The target is a winged helix-turn-helix transcriptional regulator from Methanomassiliicoccus, possibly a single domain of it.

Target sequence: MKDEEATNVLDIDHVFSILRYLECRSGEEVLASELRAVMPNYGRMMLIVGELEGKGLVEIRTETKPRKRYILSLTERGHVVARKLQALDDLIQSWQ

Starting nanobody, numbered sequentially along the chain: EVQLVESGGGLVQAGGSLRLSCVASGIDFGMPEMAWYRQPPGNERDWVATIRFSRISYADSVKGRFTVSRDNAKNTLYLQMNSLEPEDTATYYCWDDDHKIWGQGTLVTVSS

A model of the two together, with the target as the first chain:
């Protein structure tokens, strides 16, 4: 069976919030530690970020000096997905 | 505190297979970058494979024979070793590059 179809990435916990945060910071390089504002459990958040990288939505750059840190950004596909999710959220809010 | 515990080593005939496990424990940590190393008897530790987020790389000597995978739900890193050769005999170590810690190691002996 095809393992890549076992989990829908949009069902992953906090994925919309993560993509929205990165979209709002577009043009900036965001430290992975800053996503604690979205999701406090850093270890679990980093696993989710890895899933998003595997789907081609997030890029992860590693800097090792002066300290190891991960820099996150959206790919072009990531930007598209984030904008479409925001548009759907705006639609839902408009029915209030 | 993060701890790494390897298991799955043992004695196996050449041509055989083994699956090693590395279980990580810790309060606030995932495993974004981890690696397998091995130390043959009387030699230095050699790099075997690295998994970094969604990307995996292998040493030339093990490509096509060894496969790294992980189960995030169990905080476990695996090394599937196939087509084992006597030269694969070593103590295998798990390495967490984010916390800079080693496991205790698990011995693999491949007999001809």

Every structure and binding outcome described here was computed, and none was measured.

The first variant made the change M31L in the binder's CDR1, where the methionine had no lasting contact with the target. Predicted binding was essentially unchanged. The leucine made no lasting contact either, so exchanging one hydrophobic side chain for another probably mattered little here. The starting design remained the template, the best design so far and the basis for further changes.

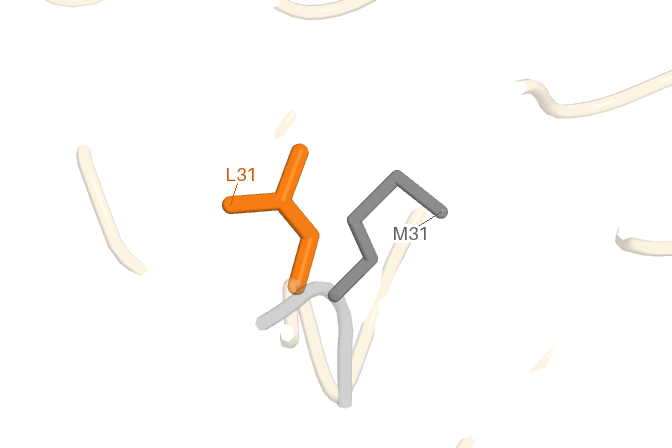
M31L, with no target residue near enough to draw; close-ups show old side chains in gray, new ones in orange and target residues in blue. Only one of the repeated predictions is pictured each time, with dashes for its possible hydrogen bonds; the text follows the consensus of the predictions, so the two can differ.

F53Y+S54T+D98G altered CDR2 and CDR3 together. The binder's F53 had rested against target M46, G50, I60 and Y70, and S54 had hydrogen-bonded to target E53. D98 had formed a salt bridge with target K68 and a hydrogen bond with Y70. Predicted binding was much weaker, and the variant could not be placed reliably on the target. Glycine cannot supply the aspartate's bonds, and the other changes may have crowded their sites, but the effects could not be separated.

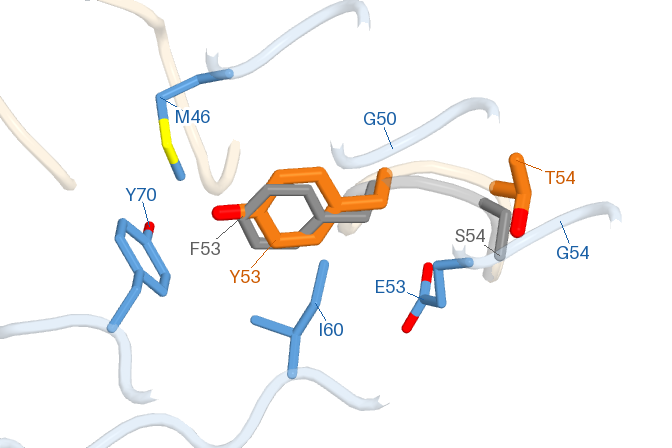
F53Y and S54T on the template's pose, near target M46, G50, E53, G54, I60 and Y70.

S54P changed only the CDR2 serine, whose hydrogen bonds to target E53 included one involving backbone. This was predicted to weaken binding greatly, leaving no dependable docked structure. Proline has neither a hydroxyl nor a backbone NH to donate a hydrogen bond, and it restricts the shape of a loop. Any of these could have undone the contact.

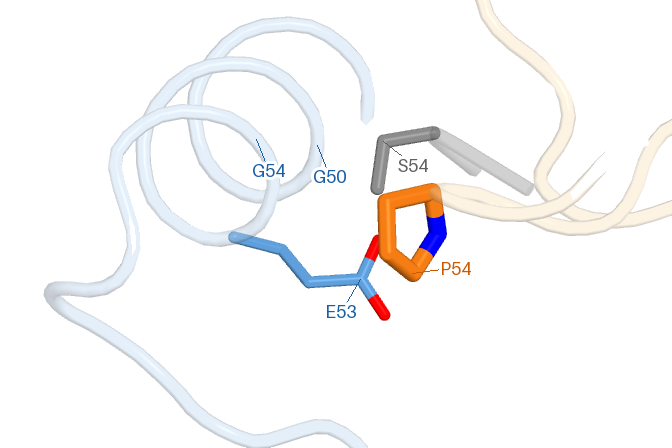
S54P on the template's pose, beside target G50, E53 and G54.

In CDR1, D28E+P32M replaced an aspartate that grazed target Y42 and G43 and a proline that lay against target Y70. Predicted binding was weaker, and the binder's position became uncertain. A flexible methionine may have suited Y70 less well than the proline ring, although the glutamate could also have contributed.

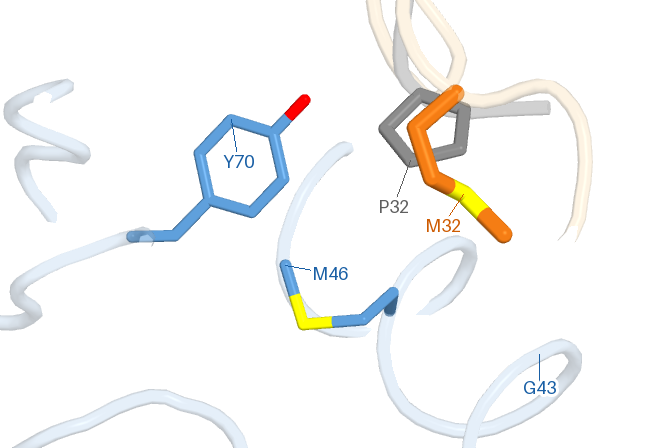
P32M with target G43, M46 and Y70.

E33D+H99N shortened the CDR1 glutamate that formed a salt bridge with target K68 and replaced a CDR3 histidine with no persistent contact. Binding was predicted to be far weaker, with no trustworthy model of the complex. Aspartate keeps the negative charge but is one carbon shorter, so it may have failed to reach the lysine. An effect of H99N could not be excluded.

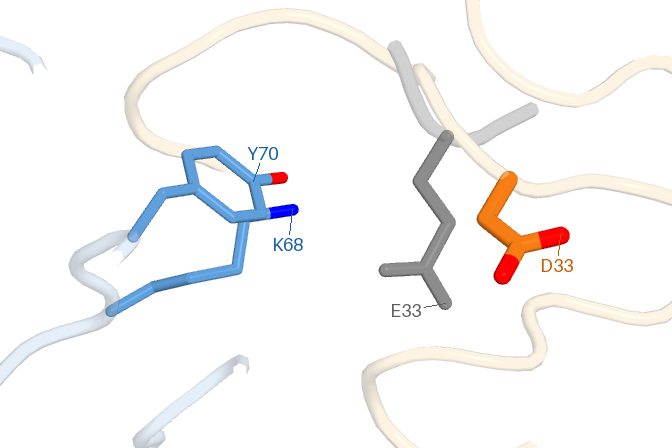
E33D with target K68 and Y70.

F29L+R55K combined a change in CDR1, where the phenylalanine brushed target G43, with one in CDR2, where the arginine formed a salt bridge with target E53. Predicted binding was stronger, and this variant became the template. L29 still only brushed G43, while the binder's K55 lay against E53 without the salt bridge. Nearby, binder R52 gained a hydrogen bond to the backbone of target I60. A small resettling of the interface may explain the gain, which could not be assigned to either change.

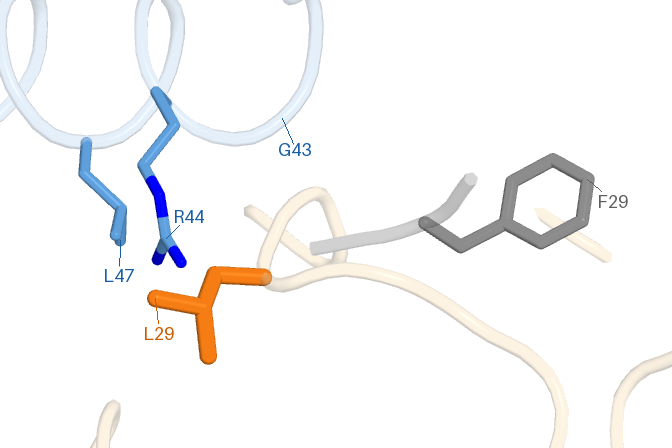
F29L near target G43, R44 and L47, with the old binder overlaid on the new pose.

P32Q+E33D+S54I changed three contacting residues. In the template, P32 touched target M46 and Y70, E33 paired with K68, and S54 hydrogen-bonded to E53. The combination was predicted to weaken binding sharply, and no clear binding mode emerged. It put a polar group on a hydrophobic patch, shortened an acid and removed a hydroxyl, each a plausible cost.

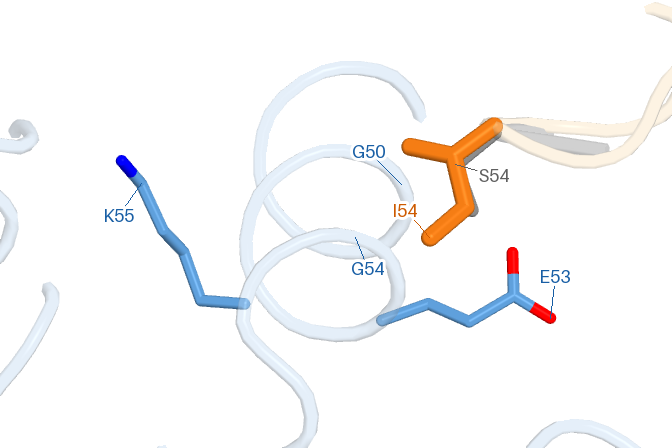
S54I on the template's pose, with target G50, E53, G54 and K55.

D28Y put an aromatic ring in place of the CDR1 aspartate, which lightly touched target N41 and G43. Predicted binding stayed about the same, and the template was kept. The tyrosine found no stable contact, suggesting that a large side chain at this edge of the interface had little to rest against.

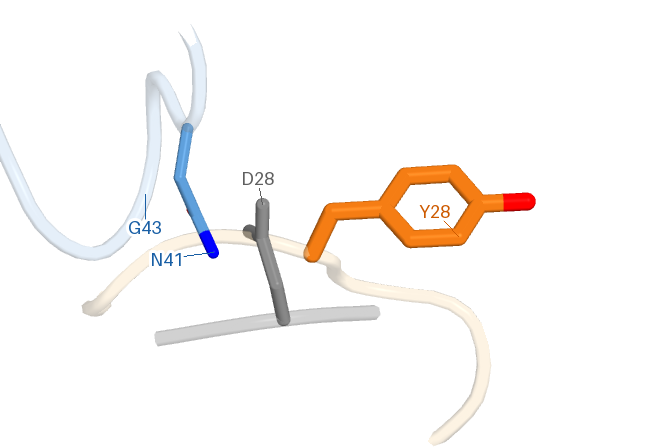
D28Y near target N41 and G43.

E33S+S54T replaced the binder's salt bridge partner for target K68 and its hydrogen bond partner for target E53. Predicted binding was much weaker, and the complex could not be modelled with confidence. Serine is too short and lacks the charge to stand in for glutamate. Threonine keeps a hydroxyl but adds a methyl group that may not have fitted, though its own effect was unknown.

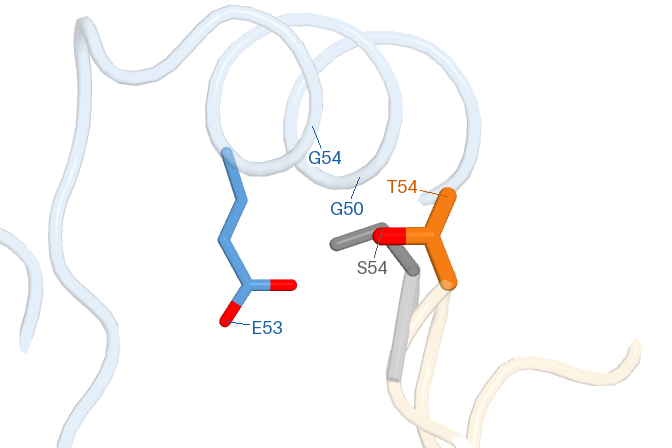
S54T on the template's pose, beside target G50, E53 and G54.

With P32S+S54L, the binder exchanged the proline lying on target M46 and Y70 and the serine bonded to target E53. The prediction was for far weaker binding, without a settled orientation. The changes may have mismatched both sites, offering a small polar group to a hydrophobic surface and a bulky hydrophobic one to an acid.

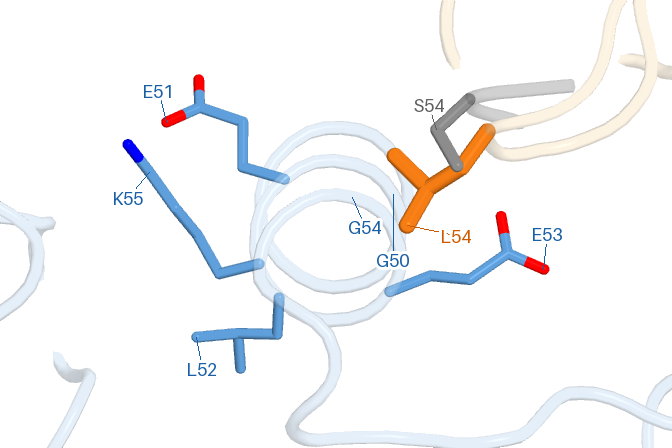
S54L on the template's pose, beside target residues G50 through K55.

G30K+D97E enlarged a CDR1 glycine that skimmed target G43 and lengthened a CDR3 aspartate that formed a salt bridge with target K68. It was predicted to weaken binding severely, and no reliable placement was found. The new lysine may have been crowded against the target helix or repelled by its R44. The longer acid could also have disturbed the arrangement around K68.

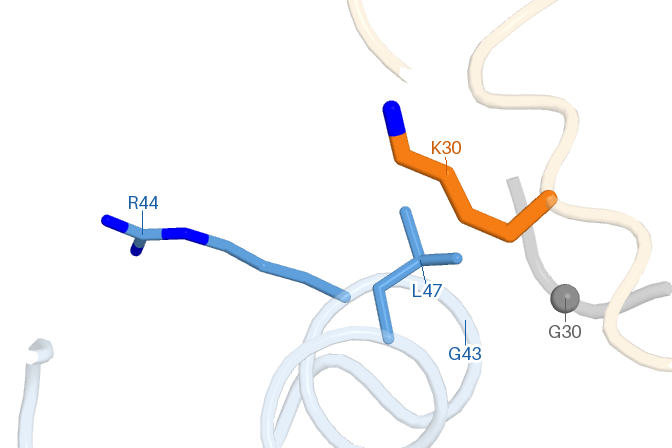
G30K with target G43, R44 and L47.

In L29T+E33Q+K55Y, the binder residues replaced had respectively grazed target G43, paired with K68 and leaned on E53. Predicted binding was again much weaker, and the docking was uncertain. Glutamine matches glutamate in length but is neutral, so loss of the salt bridge was a likely contributor. Tyrosine also removed a positive charge beside target E53.

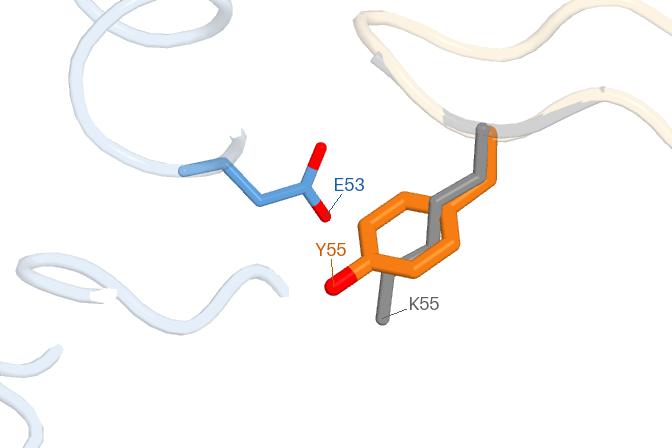
K55Y on the template's pose, next to target E53.

P32F placed phenylalanine at the CDR1 position where proline touched target M46 and Y70. This single change was predicted to strengthen binding and was carried into the template. F32 kept both contacts and also reached target Y42 and G43. Its broad ring probably covered more of the hydrophobic patch formed by the methionine and two tyrosines, which may explain why it fared differently from the variants carrying methionine, glutamine or serine here.

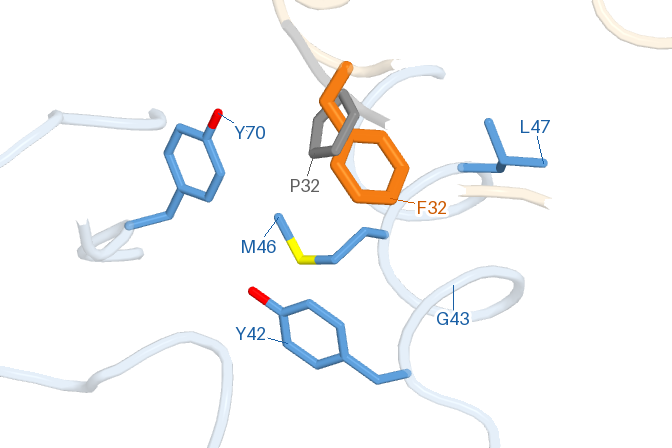
P32F among target Y42, G43, M46, L47 and Y70.

R52H+F53S+K55Y reworked CDR2. By this point binder R52 formed a salt bridge with target E53 and hydrogen bonds with T62 and the I60 backbone. F53 sat against target M46, G50, I60 and Y70, and K55 against E53. Predicted binding was far weaker, with no credible docked arrangement. Histidine lacks arginine's reach and dependable charge, and serine cannot fill a phenylalanine's space, so polar and hydrophobic contacts were probably lost together.

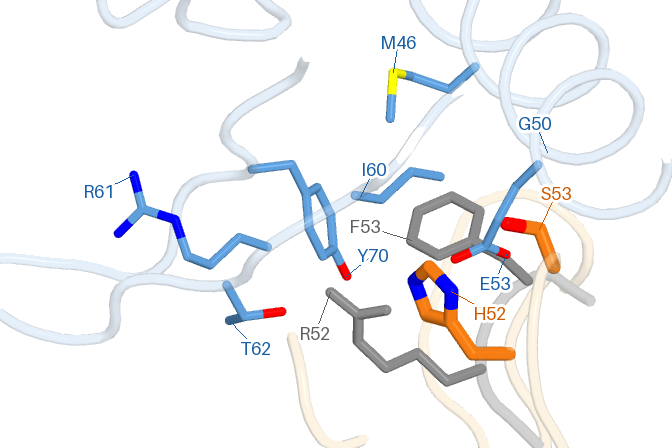
R52H and F53S on the template's pose, with target M46, G50, E53, I60, R61, T62 and Y70.

F32I+F53Y+K55H changed the two binder phenylalanines that shared target M46 and Y70, along with the lysine beside target E53. Binding was predicted to be much weaker, and the binder took up no well-defined position. Isoleucine offers less flat surface than phenylalanine, while tyrosine may have pushed a hydroxyl into a largely nonpolar site. Neither effect could be distinguished from that of the histidine.

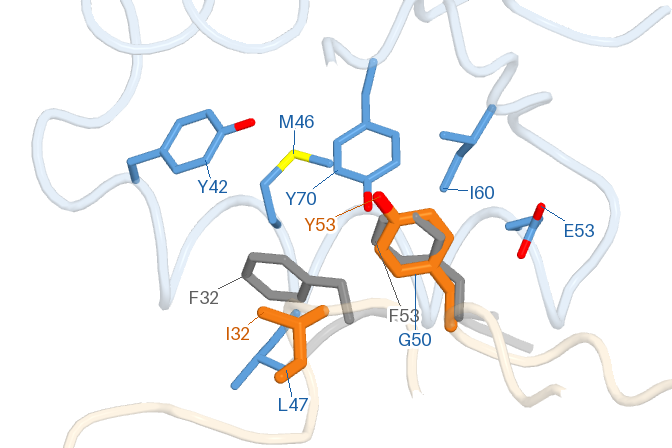
F32I and F53Y on the template's pose, with target Y42, M46, L47, G50, E53, I60 and Y70.

D28E+M31L made two conservative changes at CDR1 positions that had no regular contact with the target in the template. The pair was predicted to weaken binding greatly. Neither new residue gained a contact, and binder L29 lost its packing against target L47. The loop may have shifted, but the contacts did not account for so large an effect, especially as M31L alone had been neutral in the starting design.

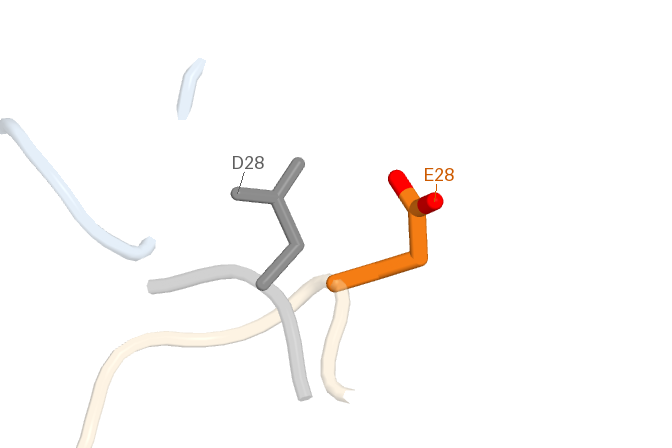
D28E, with the old binder overlaid on the new pose and no target residue close enough to draw.

D28E+L29D+I56K made CDR1 more acidic and added a positive charge to CDR2. Binder L29 had lain against target G43 and L47, whereas D28 and I56 had no sustained contact. Predicted binding was stronger, and all three changes entered the template. D29 only grazed target Y42 and G43, and E28 and K56 made no lasting contact, so direct contacts did not explain the gain. Longer-range electrostatics or loop shape may have contributed. D28E had also appeared in two weaker variants, a reason not to credit it alone.

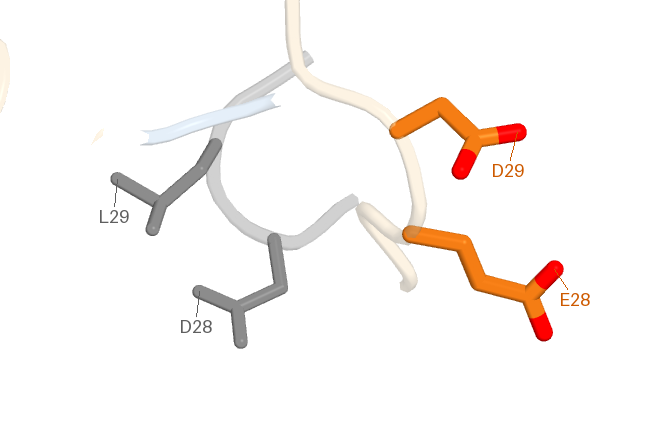
L29D and D28E, with the old binder overlaid on the new pose and no target residue within drawing range.

S54V+K55S altered two CDR2 residues beside target E53. The serine had hydrogen-bonded to that glutamate and to the backbone of target G54, and the lysine had rested on E53. Predicted binding was weaker. V54 lay against target E51 instead, and S55 kept no stable contact. Losing the serine's hydrogen bonds was a likely cause, consistent with the other replacements at binder position 54, although the lysine's contact disappeared too.

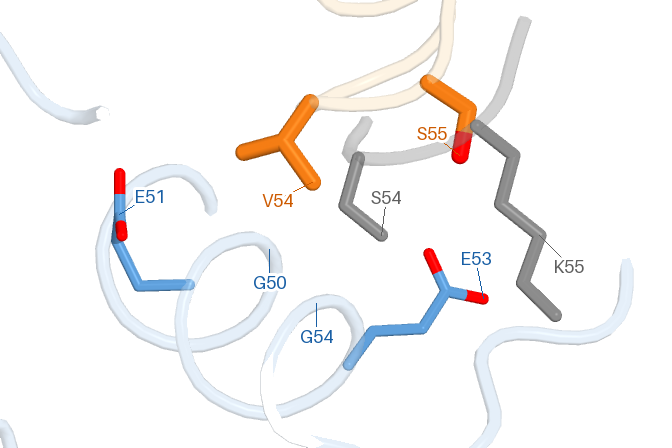
S54V and K55S with target G50, E51, E53 and G54.

D29L+F32Y+F53Y restored leucine where the aspartate brushed target Y42 and G43, and added a hydroxyl to each of two binder rings. F32 had contacted target Y42, M46 and Y70, and F53 had contacted M46, G50, I60 and Y70. These changes were predicted to weaken binding greatly, and no convincing complex resulted. Since leucine had been accommodated in earlier templates, the tyrosines were the likelier cause, perhaps because their hydroxyls lacked room or partners.

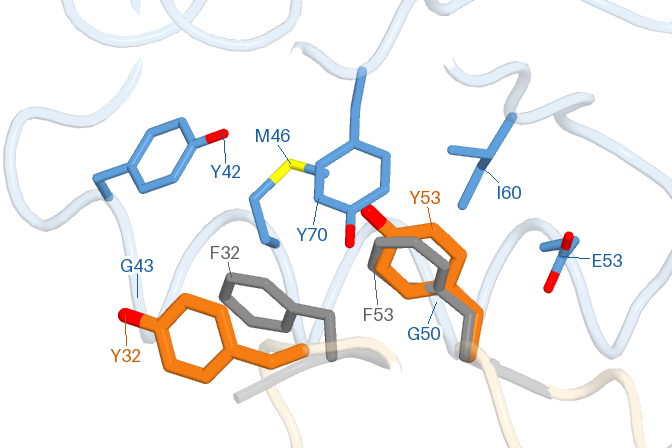
F32Y and F53Y on the template's pose, with target Y42, G43, M46, G50, E53, I60 and Y70.

The best design overall was the template produced by D28E+L29D+I56K, which differed from the start by D28E+F29D+P32F+R55K+I56K. Its predicted binding was much stronger than that of the starting nanobody, and its interface was modelled with moderate confidence.

Final sequence: EVQLVESGGGLVQAGGSLRLSCVASGIEDGMFEMAWYRQPPGNERDWVATIRFSKKSYADSVKGRFTVSRDNAKNTLYLQMNSLEPEDTATYYCWDDDHKIWGQGTLVTVSS

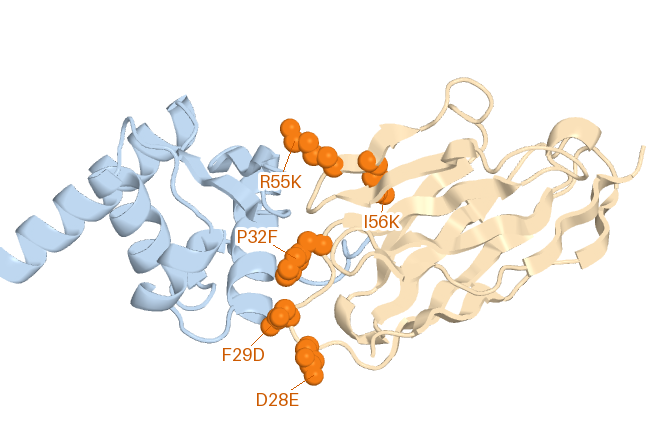
The final complex, with the target in pale blue, the binder in pale orange and side chains that differ from the start as orange spheres.

Against this target, the predictions favored a hydrophobic center with polar contacts on either side. The center called for phenylalanines at binder positions 32 and 53, together covering target Y42, M46, G50, I60 and Y70. P32F was the only gain traced to a single change. On one side, the binder's acids E33, D97 and D98 surrounded target K68, with D98 also hydrogen-bonding to Y70. On the other, target E53 was met by binder R52, the small hydroxyl-bearing S54 and K55, with R52 also bonding to target T62 and the I60 backbone.

The predictions argued against replacing S54, changing the length or charge of the acids around K68, or putting tyrosine or smaller residues in place of the two phenylalanines. Most of that evidence came from combined changes, with S54P the only loss isolated to one. Binder positions 28, 29, 31 and 56 allowed more variety, but their predicted effects depended on the accompanying changes, so even conservative changes there are best judged in combination.